Side-chain changes in a minibinder against a DUF1801 protein

The target was a DUF1801 domain-containing protein from Planctomycetota, and the sequence used may represent one domain of it.

Target sequence: MKKTAKPKPAARPRAGADPIAAYARSQPPPLRAICERLRALIDTALPKAASKVWHGSPVWFLDDNPVAGYAAKAGKIQLLFWNGQAFDEPGLQPVGKHRAAEALFTDAADIDPAAVRRWLKKAGTEVLDSRAYFKKLRARKG

Its binding site combined strands bearing aromatic and aliphatic side chains, neighbouring loops containing histidine and lysine, and a helix on which hydrophobic residues sat among positive charges. The binder was a 64-residue minibinder with three helices.

Starting binder: MSEDEIFSIAASWLLTTYGFGLDDEDLTEEERIERMADDAAEEYGLDEDDYDRLLDLLREFFNQ

Co-folded model of the target and the binder:
Amino acid sequence: MKKTAKPKPAARPRAGADPIAAYARSQPPPLRAICERLRALIDTALPKAASKVWHGSPVWFLDDNPVAGYAAKAGKIQLLFWNGQAFDEPGLQPVGKHRAAEALFTDAADIDPAAVRRWLKKAGTEVLDSRAYFKKLRARKG
Amino acid sequence: MSEDEIFSIAASWLLTTYGFGLDDEDLTEEERIERMADDAAEEYGLDEDDYDRLLDLLREFFNQ
């Protein structure tokens, strides 16, 4: 069900759409279960992180830097950590052009919660400062 | 918007270059850069001058 952007017809509706929950509901049931499980793990591990749908998928931020997120990718759910290559974790594989690493899940039973909690702890303690990263990159080239 | 603020926006979007979610391999690098700039401009309400500055930064780092 798509919400319209109509002017406020009522003074205090029930809390508005939760875009992260809406993302999970848009997924087929096996992927939806993965999304719901990952959200619970991330919210518990990173309670101070701000979250939103970003690049079309749920992402968590610390100090305005993306740290963890998940997205549908090729019939699976991708869990991505923006600094994941620094974690030295065998369950995470490099992805993208910079420092990110991913794990891919086909079923919620494939999620090892101890491993994901460990990854999330590292994500919360080793935040890649995007400004500092690209300032260093610019200085090397300039 | 200050140059530091524009740089911060560019940096956060650039960290996600390729590899998150749908990697639409049909897009050229230029199309990815422009989509990134358009998305950021919509999210932050950038005016034309701020958009152009963001676009320049994205091009600087995306093709390096």
């Amino acid at each position: 069900m798509k919400k319209t952007a109509k002017p406020k017809p009522a003074a205090r509706p029930r809390a508005g759409a939760d875009p992260i929950a809406a993302y999970a509901r848009s997924q087929p049931p096996p992927l939806r279960a993965i999304c719901e499980r990952l959200r619970a793990l991330i919210d518990t591990a990173l309670p101070k992180a701000a979250s939103k749908v970003w690049h079309g998928s749920p992402v968590w931020f610390l100090d305005d830097n993306p740290v963890a997120g998940y997205a549908a990718k090729a019939g699976k759910i991708q869990l991505l950590f923006w600094n994941g290559q620094a974690f030295d974790e065998p369950g995470l594989q490099p992805v993208g052009k910079h420092r990110a690493a991913e794990a891919l899940f086909t079923d919620a039973a494939d999620i090892d919660p101890a491993a994901v909690r460990r990854w999330l702890k590292k994500a919360g303690t080793e935040v890649l400062d995007s400004r500092a990263y690209f300032k260093k990159l610019r200085a090397r080239k300039g | 918007m200050s140059e530091d603020e524009i740089f911060s926006i560019a940096a956060s979007w650039l960290l996600t270059t390729y590899g998150f979610g749908l990697d639409d391999e049909d897009l050229t690098e230029e199309e990815r850069i422009e989509r990134m700039a358009d998305d950021a401009a919509e999210e932050y309400g950038l005016d034309e001058d701020d958009y152009d500055r963001l676009l320049d930064l994205l091009r600087e780092f995306f093709n390096q």

All structures and binding outcomes here came from computation, not from experiments.

In the starting model, binder helix 1 supplied most of the interface, with L15 and F20 lying among hydrophobic target residues. Helix 2 formed a salt bridge to target K52, and helix 3 reached the target's basic helix. Each step was made on the baseline, meaning the best design up to that point, and compared with it.

1. F7K and S8Q changed binder helix 1, where F7 had rested against target R131, F134, K135 and R138, and S8 had hydrogen-bonded to R131. The pair scored below the baseline and was dropped. The variant could not be placed reliably on the target. Putting lysine in place of a ring among positive charges was a plausible cause, although neither change was tested alone.

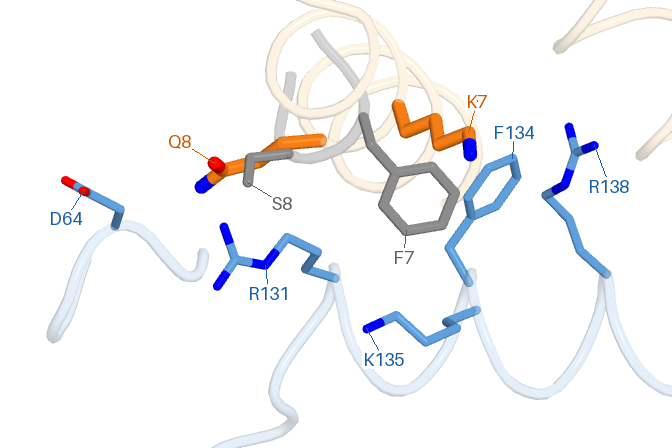
F7K and S8Q near target R131, F134, K135 and R138, with old side chains gray, new ones orange and target residues blue. Each close-up shows one of several predicted models, with close polar atoms joined by dashes; the text follows the consensus of the predictions, so the two can differ.

2. E60R reversed the charge of a helix 3 residue that had formed a salt bridge with target R138. Predicted binding was weaker, so E60 stayed. No trustworthy pose emerged, but an attraction to R138 had presumably become a repulsion.

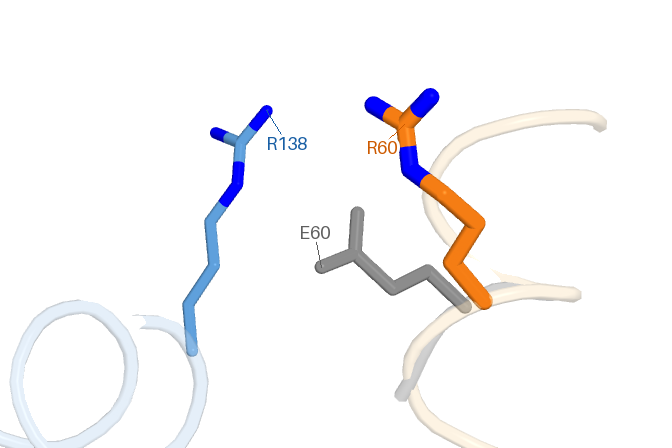
The binder's E60R change beside target R138.

3. F61K and F62H replaced neighbouring rings in helix 3. Binder F61 had leaned on target F134 and R138, while the backbone of F62 had hydrogen-bonded to target K97. The result was about level with the baseline, and neither change was kept. K61 only grazed target K141, whereas H62 settled against target F134 and L137. Helix 1 both gained and lost contacts, so the effects may have cancelled.

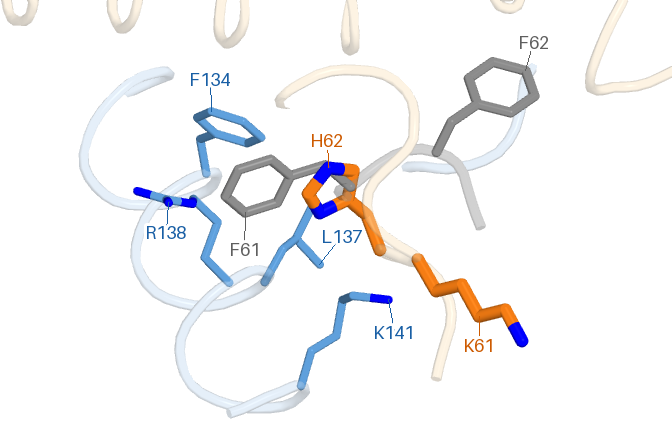
F61K and F62H near target F134, L137, R138 and K141, with the old binder laid onto the new pose.

4. F61L swapped the binder ring that touched target F134 and R138 for a smaller hydrophobic side chain. This design was predicted to bind better and became the baseline. L61 still met R138, while binder T16 gained contact with target W54 and binder Q64 with target L137; binder T17 lost target K97. Leucine perhaps let the binder seat more comfortably while keeping this position nonpolar.

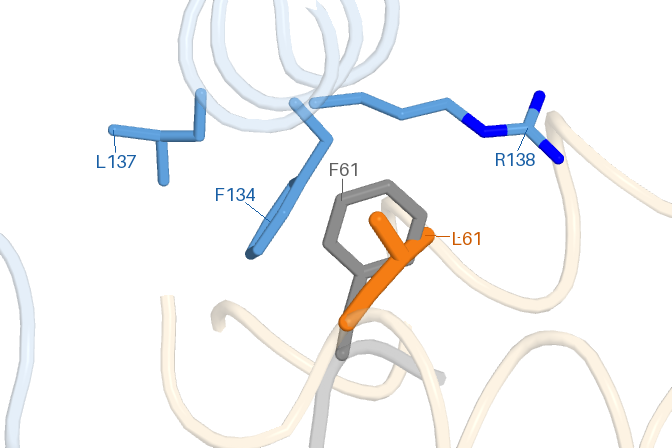
The binder's F61L change with target F134, L137 and R138.

5. L14K put a charge into helix 1, where leucine had lain against target F134. It underperformed in silico and was discarded. The lysine kept that contact and hydrogen-bonded to target H98, but binder L61 moved from target R138 to F134, and binder F62 lost its backbone bond to target K97. The new bond probably did not repay those losses and the cost of holding a charge beside a hydrophobic surface.

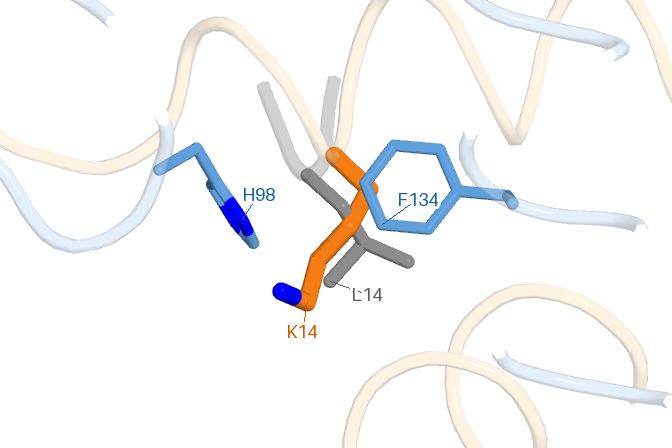
L14K alongside target H98 and F134.

6. Y18F removed the hydroxyl from a helix 1 ring touching target G96 and K97, and D23N neutralized a loop residue with no lasting target contact. Together they scored above the baseline, and both were carried forward. F18 kept the same partners, and N23 hydrogen-bonded to target H55. Binder D4 gained packing against target R131 and a salt bridge to K135, as binder S8 let go of R131. The added polar contacts may have helped, but the credit could not be assigned to either change.

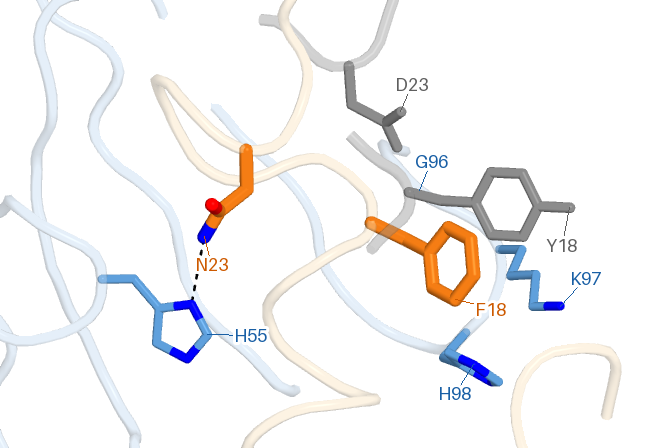
Y18F and D23N with target H55, G96, K97 and H98.

7. L15F, G21F and L57E came together. In helix 1, L15 had nestled among target H98, L128, S130, Y133 and F134; the backbone of loop residue G21 had bonded to target Q78; and L57 in helix 3 had just brushed target R138. Predicted binding was far weaker, and the set was rejected. With no dependable pose, the cause remained open: crowding at position 15, lost glycine flexibility and a disturbed helix 3 were all possible.

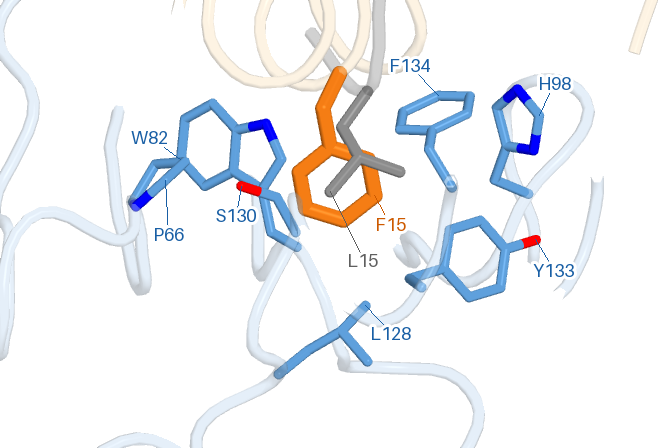
L15F among target P66, W82, H98, L128, S130, Y133 and F134.

8. T16V exchanged a hydroxyl for a methyl group in helix 1. The threonine had contacted target W54, H55 and W82, with a hydrogen bond to W82. The variant scored below the baseline and was set aside. Valine touched target W54, V59, P66 and W82, and binder D4 lost its packing against target R131. In this background, the extra nonpolar contact apparently failed to make up for the lost hydrogen bond and H55 contact.

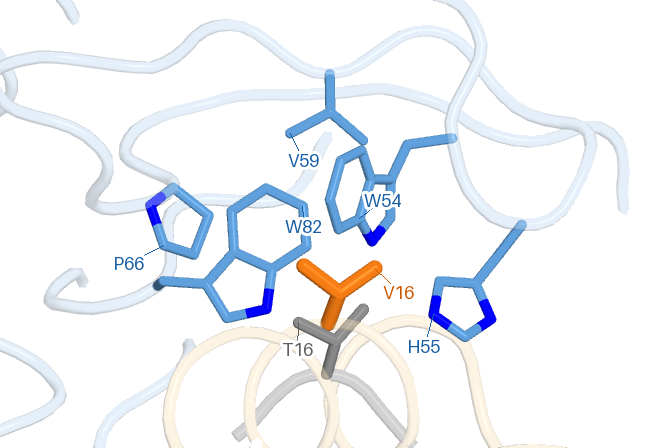
T16V with target W54, H55, V59, P66 and W82.

9. W13T, T16V and F18Q all fell in helix 1. W13 had lain against target W54 and H55, T16 against those residues and W82, and F18 against target G96 and K97. The combination outperformed the baseline in silico, and all three changes were adopted. T13 hydrogen-bonded to target H55 and Q18 to target H98, while V16 had the same partners as in step 8. Binder T17 and D39 also reached H55. Since valine alone had been unfavorable, the gain seemed to depend on one or both accompanying changes, perhaps through better engagement of the histidines.

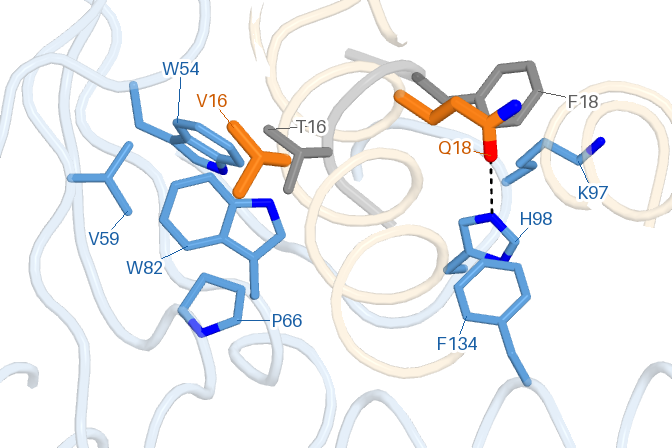
T16V and F18Q near target W54, V59, P66, W82, K97 and H98.

10. S12E and Q18F in helix 1 were joined by E31Q in helix 2. S12 had lightly touched target W54, D64, P66 and S130, Q18 had bonded to target H98, and E31 had no regular partner on the target. The design scored far below the baseline and was dropped. In a shifted pose, E12 hydrogen-bonded to W54 and touched the target's F61, F18 lay against target K97 and H98, and Q31 remained unengaged. An acid near target D64 and the missing H98 bond were both possible causes.

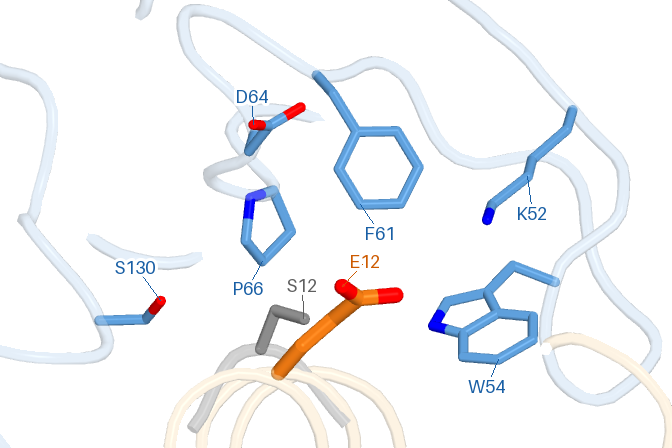
S12E with the target's K52, W54, F61, D64, P66 and S130.

11. S8E, Q18F and L22A altered a helix 1 serine that skimmed target R131, the glutamine bonded to target H98, and a loop leucine without steady target contact. This variant was predicted to bind worse and was not kept. E8 formed a salt bridge with R131, F18 met target G96, K97 and H98, and A22 grazed target V95 and G96. The pose moved, breaking contacts from binder D4, F7 and A11 to the target helix. Those losses and the absent H98 bond may have outweighed the new bridge.

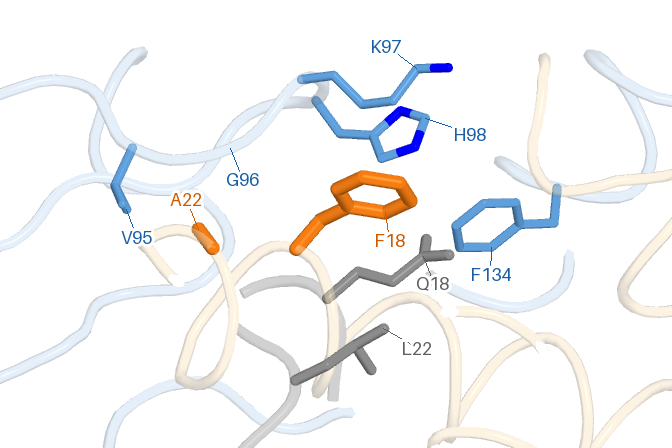
Q18F and L22A near target V95, G96, K97 and H98.

12. A11R was paired with L22A. In helix 1, A11 had sat against target S130 and F134, while L22 in the loop had no consistent partner. Predicted binding was much weaker, leaving the baseline unchanged. R11 touched target F134 and R131, close to the latter's positive charge. The binder shifted, its F7 losing target R131 and R138 and its D4 losing the bridge to K135. Arginine's bulk and charge were the likelier cause, although L22A was never isolated.

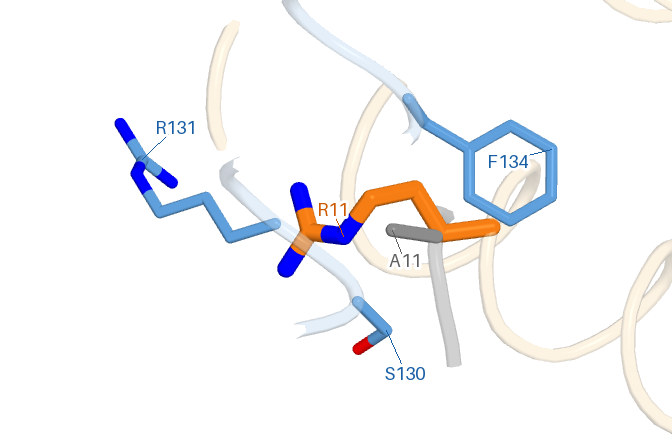
A11R beside target S130, R131 and F134.

13. E60L made the helix 3 salt-bridge partner of target R138 nonpolar. The design underperformed in silico, and glutamate was retained. Leucine still touched R138, but binder F7 no longer did. Taken with step 2, this suggested that the negative charge mattered more than contact alone.

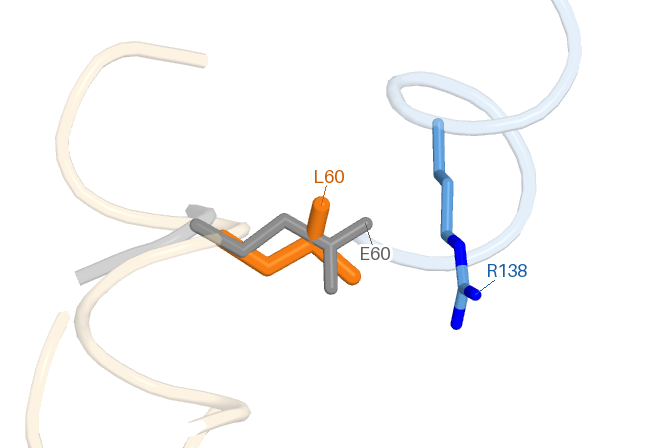
E60L next to target R138.

14. S12N enlarged the helix 1 serine that lightly touched target W54, D64, P66 and S130. Predicted binding was essentially unchanged, so serine stayed. Asparagine packed against W54 and P66 and hydrogen-bonded to S130 and the backbone of D64. The added contacts did not explain the flat result, though new hydrogen bonds often just replace bonds to water.

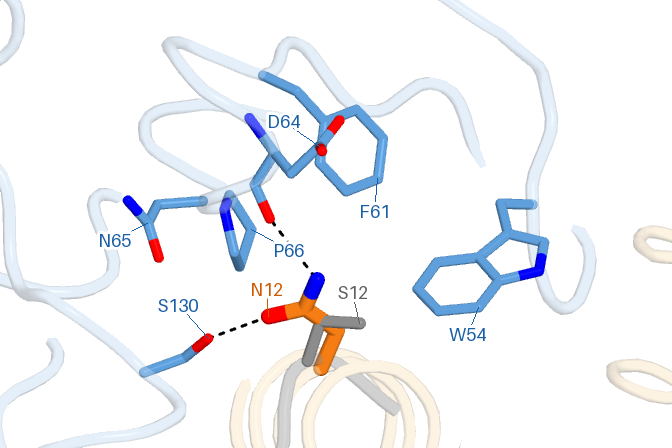
S12N among target W54, D64, N65, P66 and S130.

15. D4W and E43W replaced acids with tryptophans. D4 in helix 1 had formed salt bridges with target R131 and K135, and E43 in helix 2 had bridged to target K52 and touched W54. The variant scored about the same as the baseline and was not adopted. W4 lay against R131, and W43 against K52 and W54. Broad aromatic contact may have compensated for the lost bridges, or the changes may have offset each other.

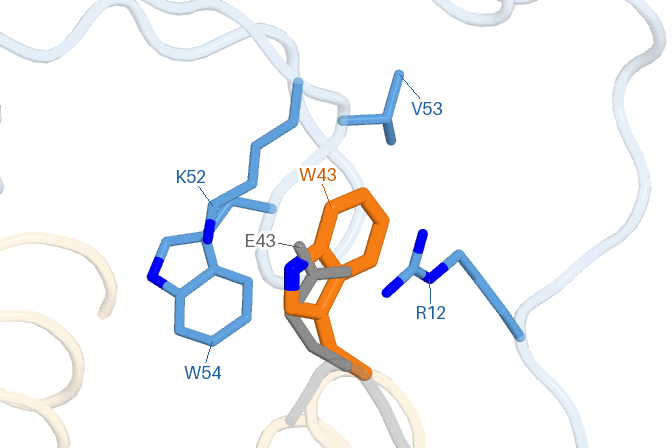
E43W with target R12, K52, V53 and W54.

16. T13F put a ring where the helix 1 threonine had hydrogen-bonded to target H55. It was predicted to bind far worse and was discarded. F13 touched target W54 and H55 without that bond. Binder Q18 also lost its bond to target H98, V16 its contact with target V59, and F20 its backbone bond to target K73. Tryptophan had occupied this position in earlier baselines, so the small polar residue may have mattered especially alongside V16 and Q18.

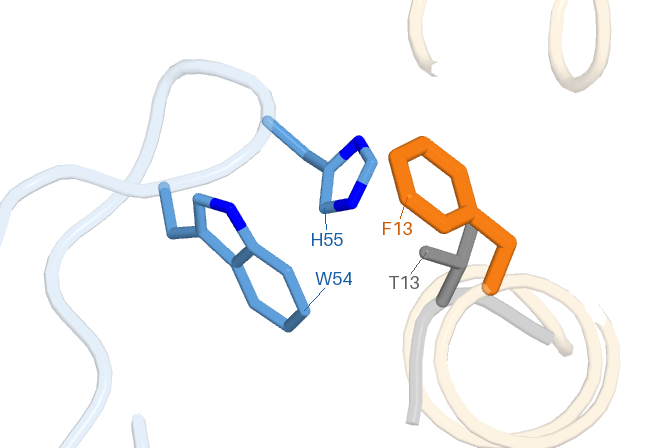
T13F beside target W54 and H55.

The best design came from step 9 and scored far above the start, with a confidently modelled interface. Relative to the starting binder, it carried W13T, T16V, Y18Q, D23N and F61L.

Final binder: MSEDEIFSIAASTLLVTQGFGLNDEDLTEEERIERMADDAAEEYGLDEDDYDRLLDLLRELFNQ

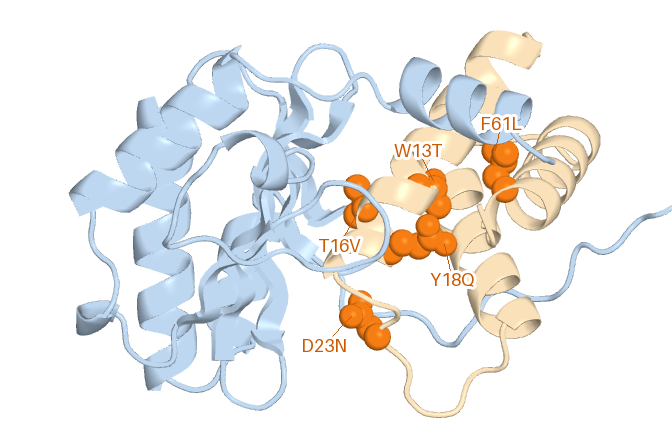
The final complex, with the target pale blue, the binder pale orange and side chains that differ from the start as orange spheres.

Overall, the predictions favored a hydrophobic face on binder helix 1. F7, a small A11, L14 and L15 gathered around target F134, while V16 and F20 covered the area around target V59 and W82. The case for F20 rested on its contacts alone, and valine at 16 was favored only together with T13 and Q18, the neutral polar residues that bonded to target H55 and H98. In helix 3, the predictions preferred an acid at 60 opposite target R138 and leucine at 61. The acids at binder positions 4 and 43 also met basic residues, but could be jointly replaced by tryptophan with little predicted effect.

The clearest things to avoid, each tested alone, were phenylalanine at binder position 13, lysine at 14 and loss of the acid at 60. Combined changes argued less directly against positive charge at 7 or 11, glutamate at 12, phenylalanine at 15 or 21, and a return to phenylalanine at 18 once T13 and V16 were in place.